The target is a peptidylprolyl isomerase from a flowering plant, an enzyme that speeds the cis-trans switching of peptide bonds preceding proline. Its site is a largely hydrophobic patch of strands, bordered by loops carrying prolines and polar residues.

Target sequence: MSDILFLEIVEGQGPAATKGDLVEINYVCRRTNGYFPVDQFNGESTPVILPLDENQIIKGLEEVLVGMRIGGKRRALIPPSVGYTNESLQPIPEEFGPRRSLLSHVNEPLIFEVQLLKLL

Starting minibinder, 64 residues: MTKEEREMKLIRLISQSLRQGKTPKEIAKFLVKKGFDPKRIKRYMRAIGVLPDEEEVEDEELLQ

In silico complex, binder last:
Amino acid sequence: MSDILFLEIVEGQGPAATKGDLVEINYVCRRTNGYFPVDQFNGESTPVILPLDENQIIKGLEEVLVGMRIGGKRRALIPPSVGYTNESLQPIPEEFGPRRSLLSHVNEPLIFEVQLLKLL
Amino acid sequence: MTKEEREMKLIRLISQSLRQGKTPKEIAKFLVKKGFDPKRIKRYMRAIGVLPDEEEVEDEELLQ
């Protein structure tokens, strides 16, 4: 049974997200030693819409998002084996700087902090 | 064991230990005994937010 290391920071309300849902989230991705701003790889604080589908988003993030409720926050440590196993997997920042920085660190574990905003 | 497999195992063991109610100190001692690098153990626990920088020096000395 595969277990992603995550912490429930804020418990959300309402129905839980399930596989196949389309969700809107805020996220931050950073390195495990990413205390400094340069180690964070998200674009602006613009929400993203993601399908809960391991063929379209990184598998580790799908596992973290399933079970979240609206308003909830989780912090997860996602190892590369369930991370960006190919460069087509979302989420990837739209801005060139953060995008380039993320892609240069896909072979190490990454921290994702996510907040579920909507179940679409 | 490959580096990737060892890293996944470390992360999984941290996750399992936390679910079992072990303290960060207990987790570090257990994982050092299993041969994992104390600095990497602390890095991951600190990064996820269960451990501040005040972990005891003993774990680092065990790597000497």

On the binder's helix 1, I11 lies against target L5, L77, P79 and P109. On helix 3, Y44 and A47 meet target T32, while I48 rests on the strands and forms a backbone hydrogen bond with target R75.

Every structure and effect on binding described here comes from computation, not experiment. Each design is made from the reference, the best sequence so far, and its replacements carry forward only if it ranks higher.

## Design 1

Q: How would you characterise the impact of R19P/A47I on the bound state?

A: It is predicted to be destabilised. Binder A47 fits against target T32 and I111, where branched isoleucine may be too bulky, and proline could distort helix 1. The variant has no reliable pose, so both explanations are inferences.

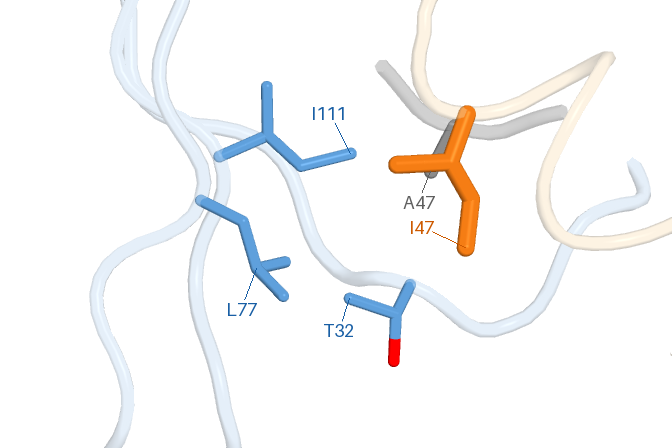
A47I near target T32, L77 and I111, with the old side chain gray, the new one orange and target residues blue. Throughout, dashed lines are the polar contacts of just the one model drawn; a bond that most other predictions lack is treated as absent in the text.

## Design 2

Q: Does E7K/S15N/I48M/G49D make this binder stickier to the target?

A: No, it is predicted to be less sticky, and its placement is uncertain. Binder E7, S15 and I48 all had hydrophobic partners. G49D might also put charge too near target L7, but no single replacement can be blamed.

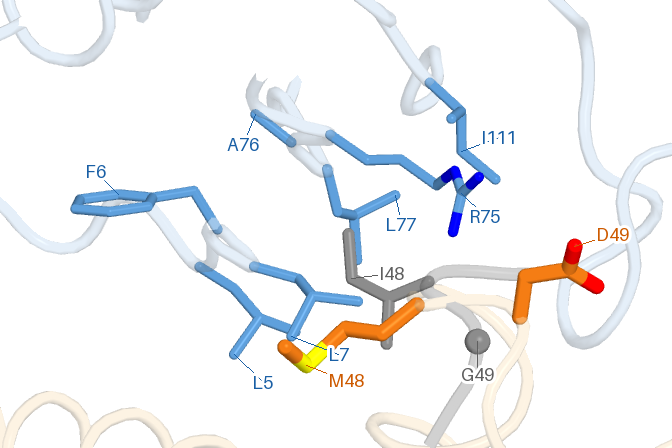
I48M/G49D near target L5, L7, R75 and L77.

## Design 3

Q: How should E7Q/I11V/L18E/A47Q be ranked against the reference?

A: Below it in predicted binding, with no dependable pose. Valine shortens the binder's central I11, glutamate brings charge near target L5, and glutamine needs more room than alanine beside target T32. Any could contribute.

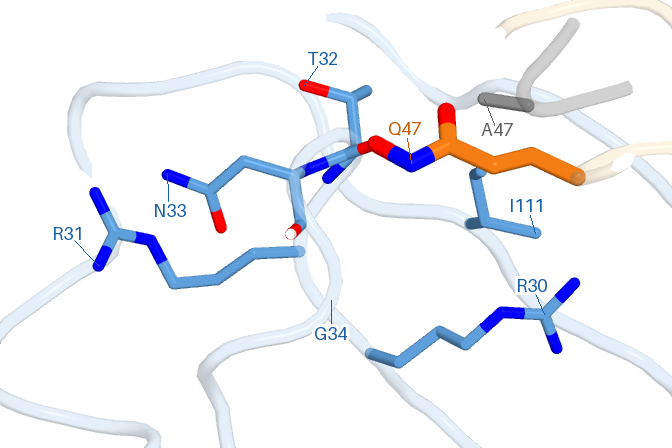
A47Q near target R30, T32 and I111.

## Design 4

Q: How does E7L/S15W/Y44Q change binding?

A: It erodes predicted binding. The new contacts are unresolved, but glutamine removes the ring that binder Y44 lays against target T32, L77 and P109, and tryptophan may crowd target L5 where serine fitted.

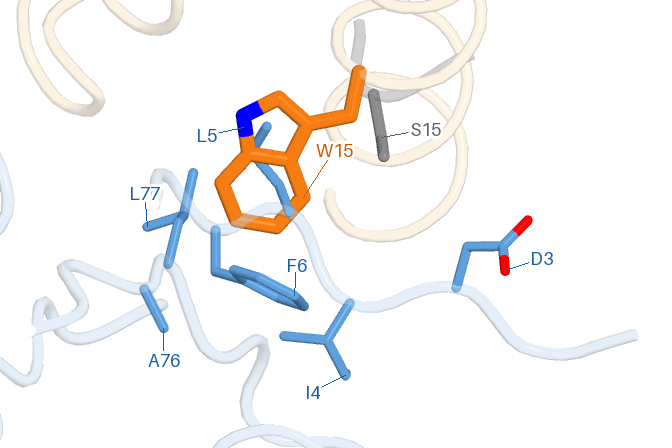
S15W, laid onto the reference pose, near target D3, I4 and L5.

## Design 5

Q: Gain, loss or no change from S15Y/Y44L?

A: A predicted loss, without a trustworthy placement. Leucine keeps binder position 44 hydrophobic but may not cover target L77 and P109 as a flat ring does. The bulkier residue at position 15 is an equally plausible cause.

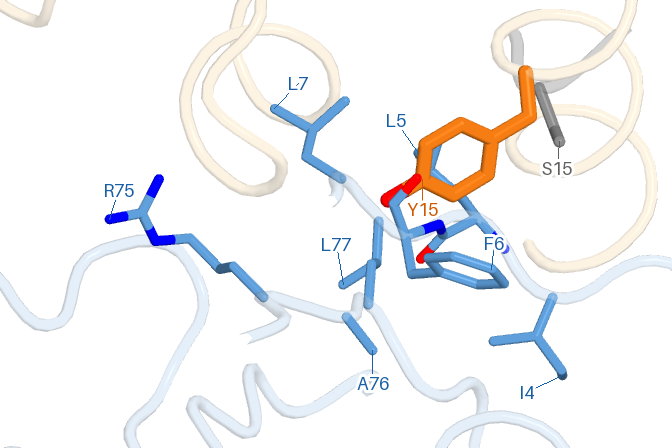
S15Y, laid onto the reference pose, near target I4, L5 and F6.

## Design 6

Q: What does I11H/I14W/A47L/I48R do to the bound state?

A: The modelled bound state is destabilised, and no clear pose emerges. Binder I11 and I48 both cover target L5 and L77, greasy side chains that probably suit histidine and arginine poorly. The other replacements add bulk.

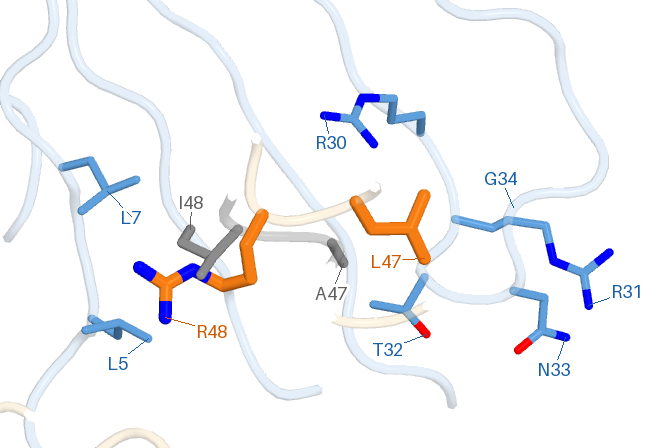
I48R/A47L near target L5, L7, R30 and T32.

## Design 7

Q: Does E7D/I11F/A47V make the binder stickier?

A: No, it is expected to be less sticky. Phenylalanine may overfill binder I11's space by target L77 and P79, and aspartate and valine favor helices less than the residues they replace. The pose is too uncertain to check these ideas.

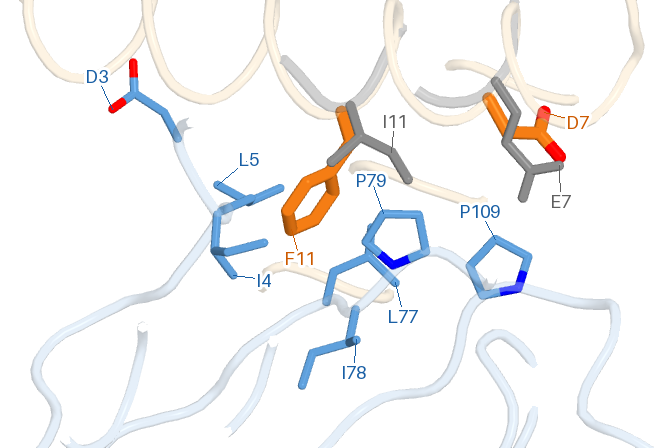
I11F/E7D, laid onto the reference pose, near target L77, P79 and P109.

## Design 8

Q: Where does M8R/I11V/I48V rank against the reference?

A: About level in predicted binding, so it is not kept. Binder R8 trades packing against target P79 for a hydrogen bond to target S81. Binder V11 retains only target L77, V48 still covers target L5 and L77 and keeps its backbone bond, and V50 loses target L7. Gains and losses may cancel.

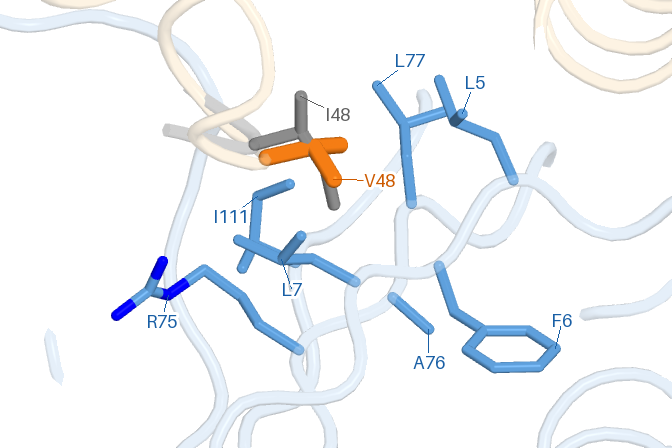
I48V near target L5, F6, R75 and L77.

## Design 9

Q: Briefly, how does I11V/L18H/Y44Q/A47L change binding?

A: It erodes computed binding and leaves the docking unsettled. I11V was tolerated in design 8, so suspicion falls more on the others, particularly the lost ring and enlarged alanine facing target T32.

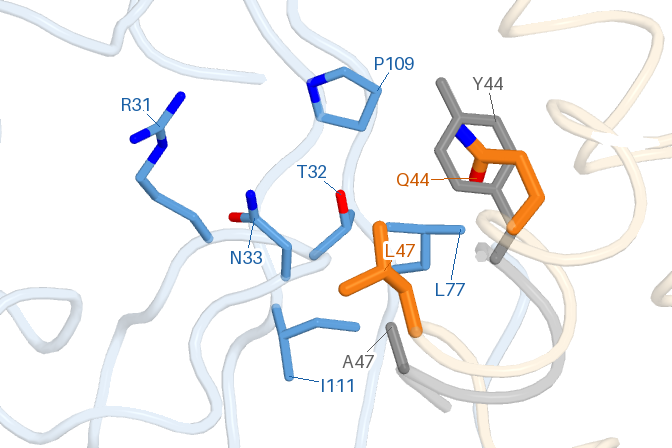
A47L/Y44Q, laid onto the reference pose, near target T32, P109 and I111.

## Design 10

Q: Gain, loss or no change from R19Y/R43Y/A47V/I48Y?

A: A loss in predicted binding, with no reliable contacts to inspect. Binder R43 and A47 both lean on target T32, so that fit may be disturbed. A rigid tyrosine may also struggle to follow I48 against the target strands.

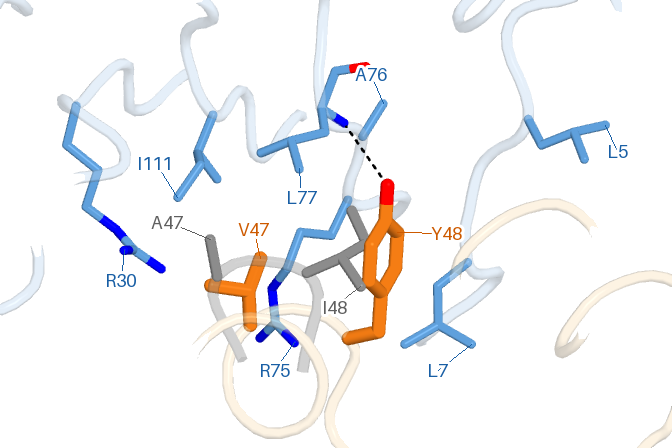
I48Y/A47V near target L5, R75, L77 and I111.

## Design 11

Q: How does M8A/Y44E/R46K affect the bound state?

A: It is predicted to be destabilised, and its geometry is unclear. Binder M8 touched target P79, while R46 had no steady partner. A likely cost is exchanging binder Y44 for a charge beside nonpolar target L77 and P109.

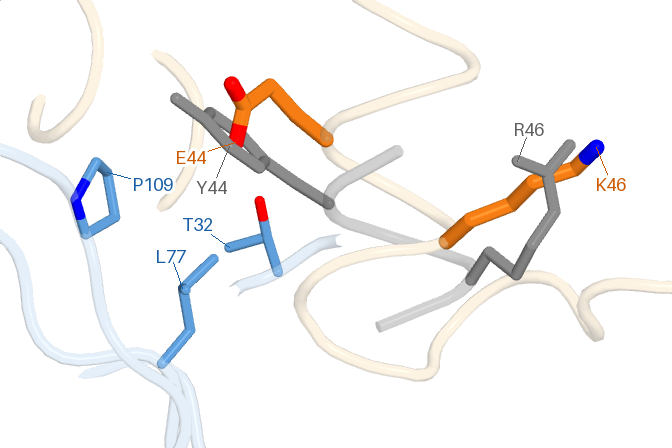
Y44E/R46K, laid onto the reference pose, near target T32, L77 and P109.

## Design 12

Q: Is the binder stickier with P24A/R43M/Y44E/I48V?

A: No, less sticky by prediction, with no convincing pose. Binder P24 had no lasting target contact, and I48V was tolerated in design 8. That points tentatively to Y44E again, or to R43M beside target T32.

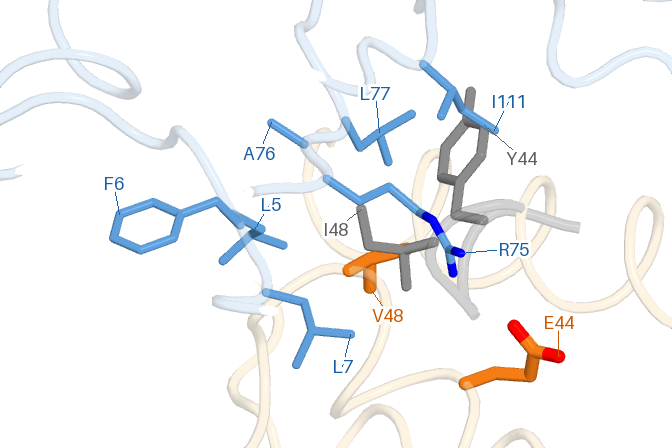
I48V/Y44E near target L5, R75 and L77.

## Design 13

Q: How should R43T/Y44T/A47K be ranked?

A: Below the reference in modelled binding. All three binder positions touched target T32, and their new placement is uncertain. The threonines may weaken helix 3, while lysine adds length and charge near target I111.

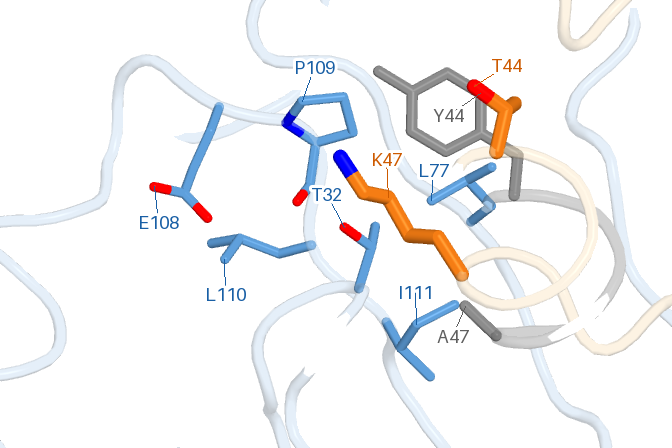
A47K/Y44T, laid onto the reference pose, near target T32, P109 and I111.

## Design 14

Q: In short, how does Q16K/I48M/V50F/D53S change binding?

A: It leaves predicted binding about as is, and the reference stays. Binder M48 keeps the backbone bond to target R75, gaining target F6 and I111 but losing L7. Binder F50 reaches target L5 as well as L7, while K16 and S53 have no steady partners. Extra contacts need not improve a design.

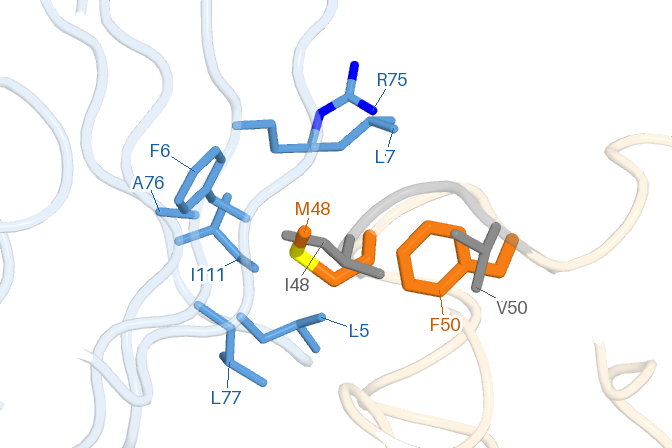
I48M/V50F near target L5, F6, L7 and I111.

## Design 15

Q: Gain, loss or no change from Q16E/L18V/R19Q/I48M?

A: A computed loss, with no secure pose. Binder Q16 and R19 skim target D3, and L18 grazes target L5. Since I48M was tolerated in design 14, one possibility is that making helix 1 more negative repels target D3.

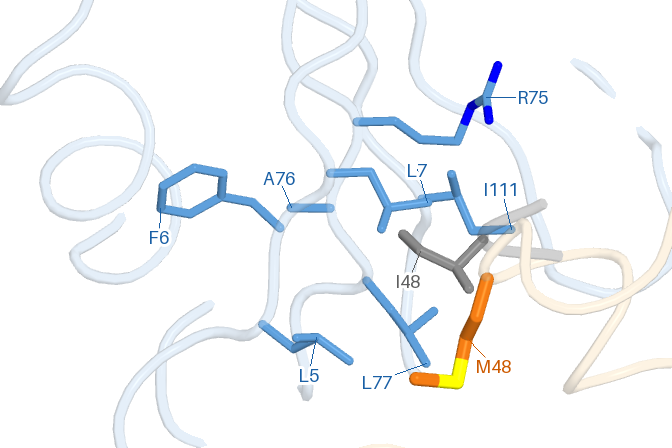
I48M near target L5, L7, R75 and L77.

## Design 16

Q: How would you characterise the impact of M8A/I14M on the bound state?

A: It is predicted to be stabilised, and this design becomes the reference. Binder A8 only brushes target P79, where methionine packed, and M14 keeps the contact with target L5. Elsewhere, binder S15 gains a hydrogen bond to the backbone of target I4, and binder Q16 gains one to target D3.

A smaller residue at position 8 and a more flexible one at 14 may let helix 1 settle against this target loop. M8A also appeared in design 11, suggesting that its companions caused that loss.

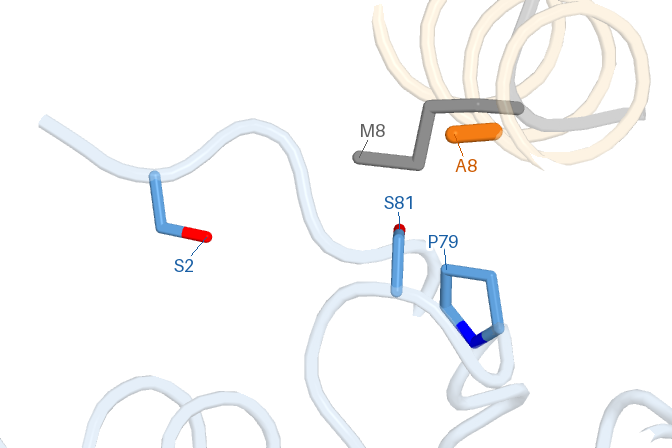
M8A near target S2, P79 and S81.

## Design 17

Q: Does E7T/L18V/D53Y make this binder stickier?

A: Yes, it is predicted to be far stickier, and it becomes the reference. Binder T7 and V18 nestle against target P109 and L5 respectively, which their predecessors only grazed. Binder Y53 meets target Y35, whereas aspartate had no steady partner.

Binder I11 also reaches target I4, R12 turns its contact with target D3 into a salt bridge, and R43 hydrogen-bonds to target T32, although Q16 loses its bond to target D3. Compact branched side chains may seat helix 1 more snugly, but the credit cannot be divided among the replacements.

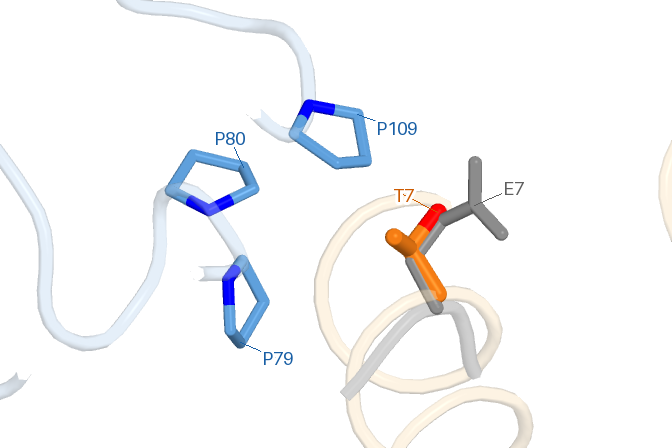
E7T near target P79, P80 and P109.

## Design 18

Q: Where does Y44F/I48H/G49D rank against the reference?

A: Far below it in predicted binding, with no credible pose. Histidine brings polarity to the place where binder I48 covered target L5, L7, L77 and I111, and aspartate adds charge next door. These seem likelier causes than losing binder Y44's hydroxyl, though that cannot be excluded.

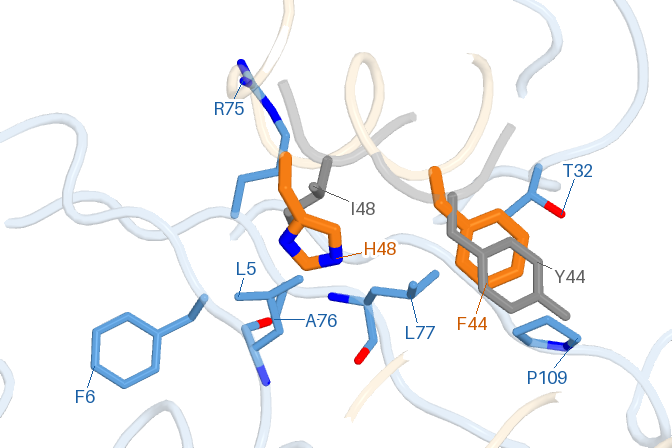
I48H/Y44F near target L5, T32, L77 and P109.

## Design 19

Q: How does E4Q/I48M/Y53D/E58S change binding?

A: It boosts predicted binding, and these replacements are kept. Binder E4 had no steady partner, but neutral Q4 rests on target P80 and hydrogen-bonds to target N107. Binder M48 keeps isoleucine's partners, D53 gives up target Y35, and S58 remains unengaged.

Binder A8 now sits against target P79, while I11 loses target P109 and A47 loses target I111. Glutamine's new contacts offer a plausible explanation, though E4Q is not tested alone. Tyrosine at binder position 53 appears dispensable.

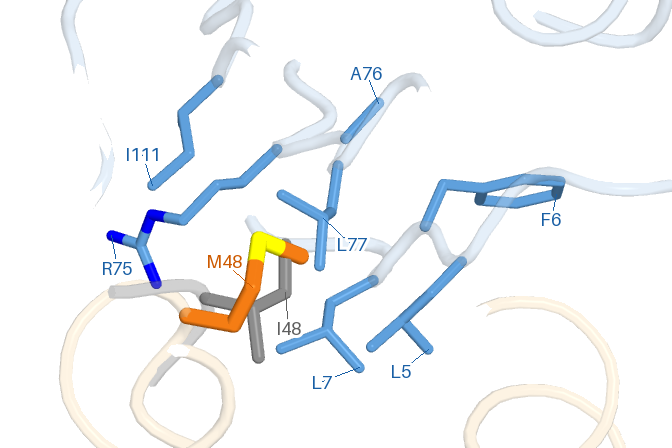
I48M near target L5, L7, L77 and I111.

## What this target wants

The best design overall is design 19, predicted to bind far better than the start. It carries E4Q/E7T/M8A/I14M/L18V/I48M/E58S.

Final sequence: MTKQERTAKLIRLMSQSVRQGKTPKEIAKFLVKKGFDPKRIKRYMRAMGVLPDEEEVSDEELLQ

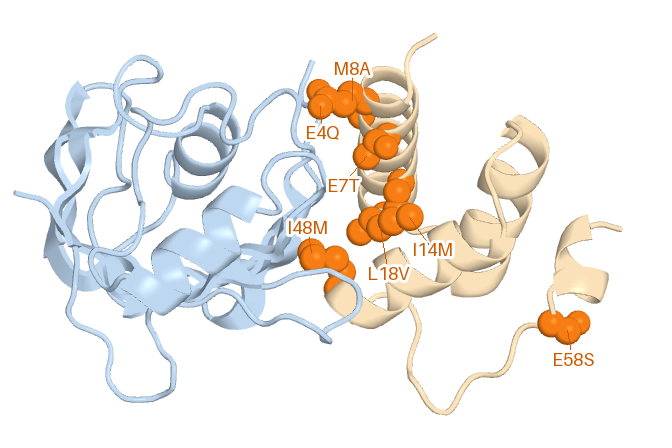
The whole final complex, with the target pale blue, the binder pale orange and side chains that differ from the start as orange spheres.

The predictions favor a nonpolar centre of aliphatic side chains. That means binder I11 against target L77 and P79, M14 and V18 against target L5, and isoleucine or methionine at position 48 across the strands, with its backbone bond to target R75. Beside target T32, they favor binder Y44 and a small A47. Every design replacing either ranks lower, though always with other replacements present.

Around that centre, they favor compact binder residues, T7 and A8, against target P109 and P79. Polar partners line the rim: binder Q4 for target N107, R12 for target D3, S15 for the backbone of target I4, and R43 for target T32.

The predictions argue against bulk at binder positions 15 and 47, rings at 11 and 48, charge at 44, 48 and 49, and proline in helix 1. Because the replacements come in groups, each of these preferences remains an inference.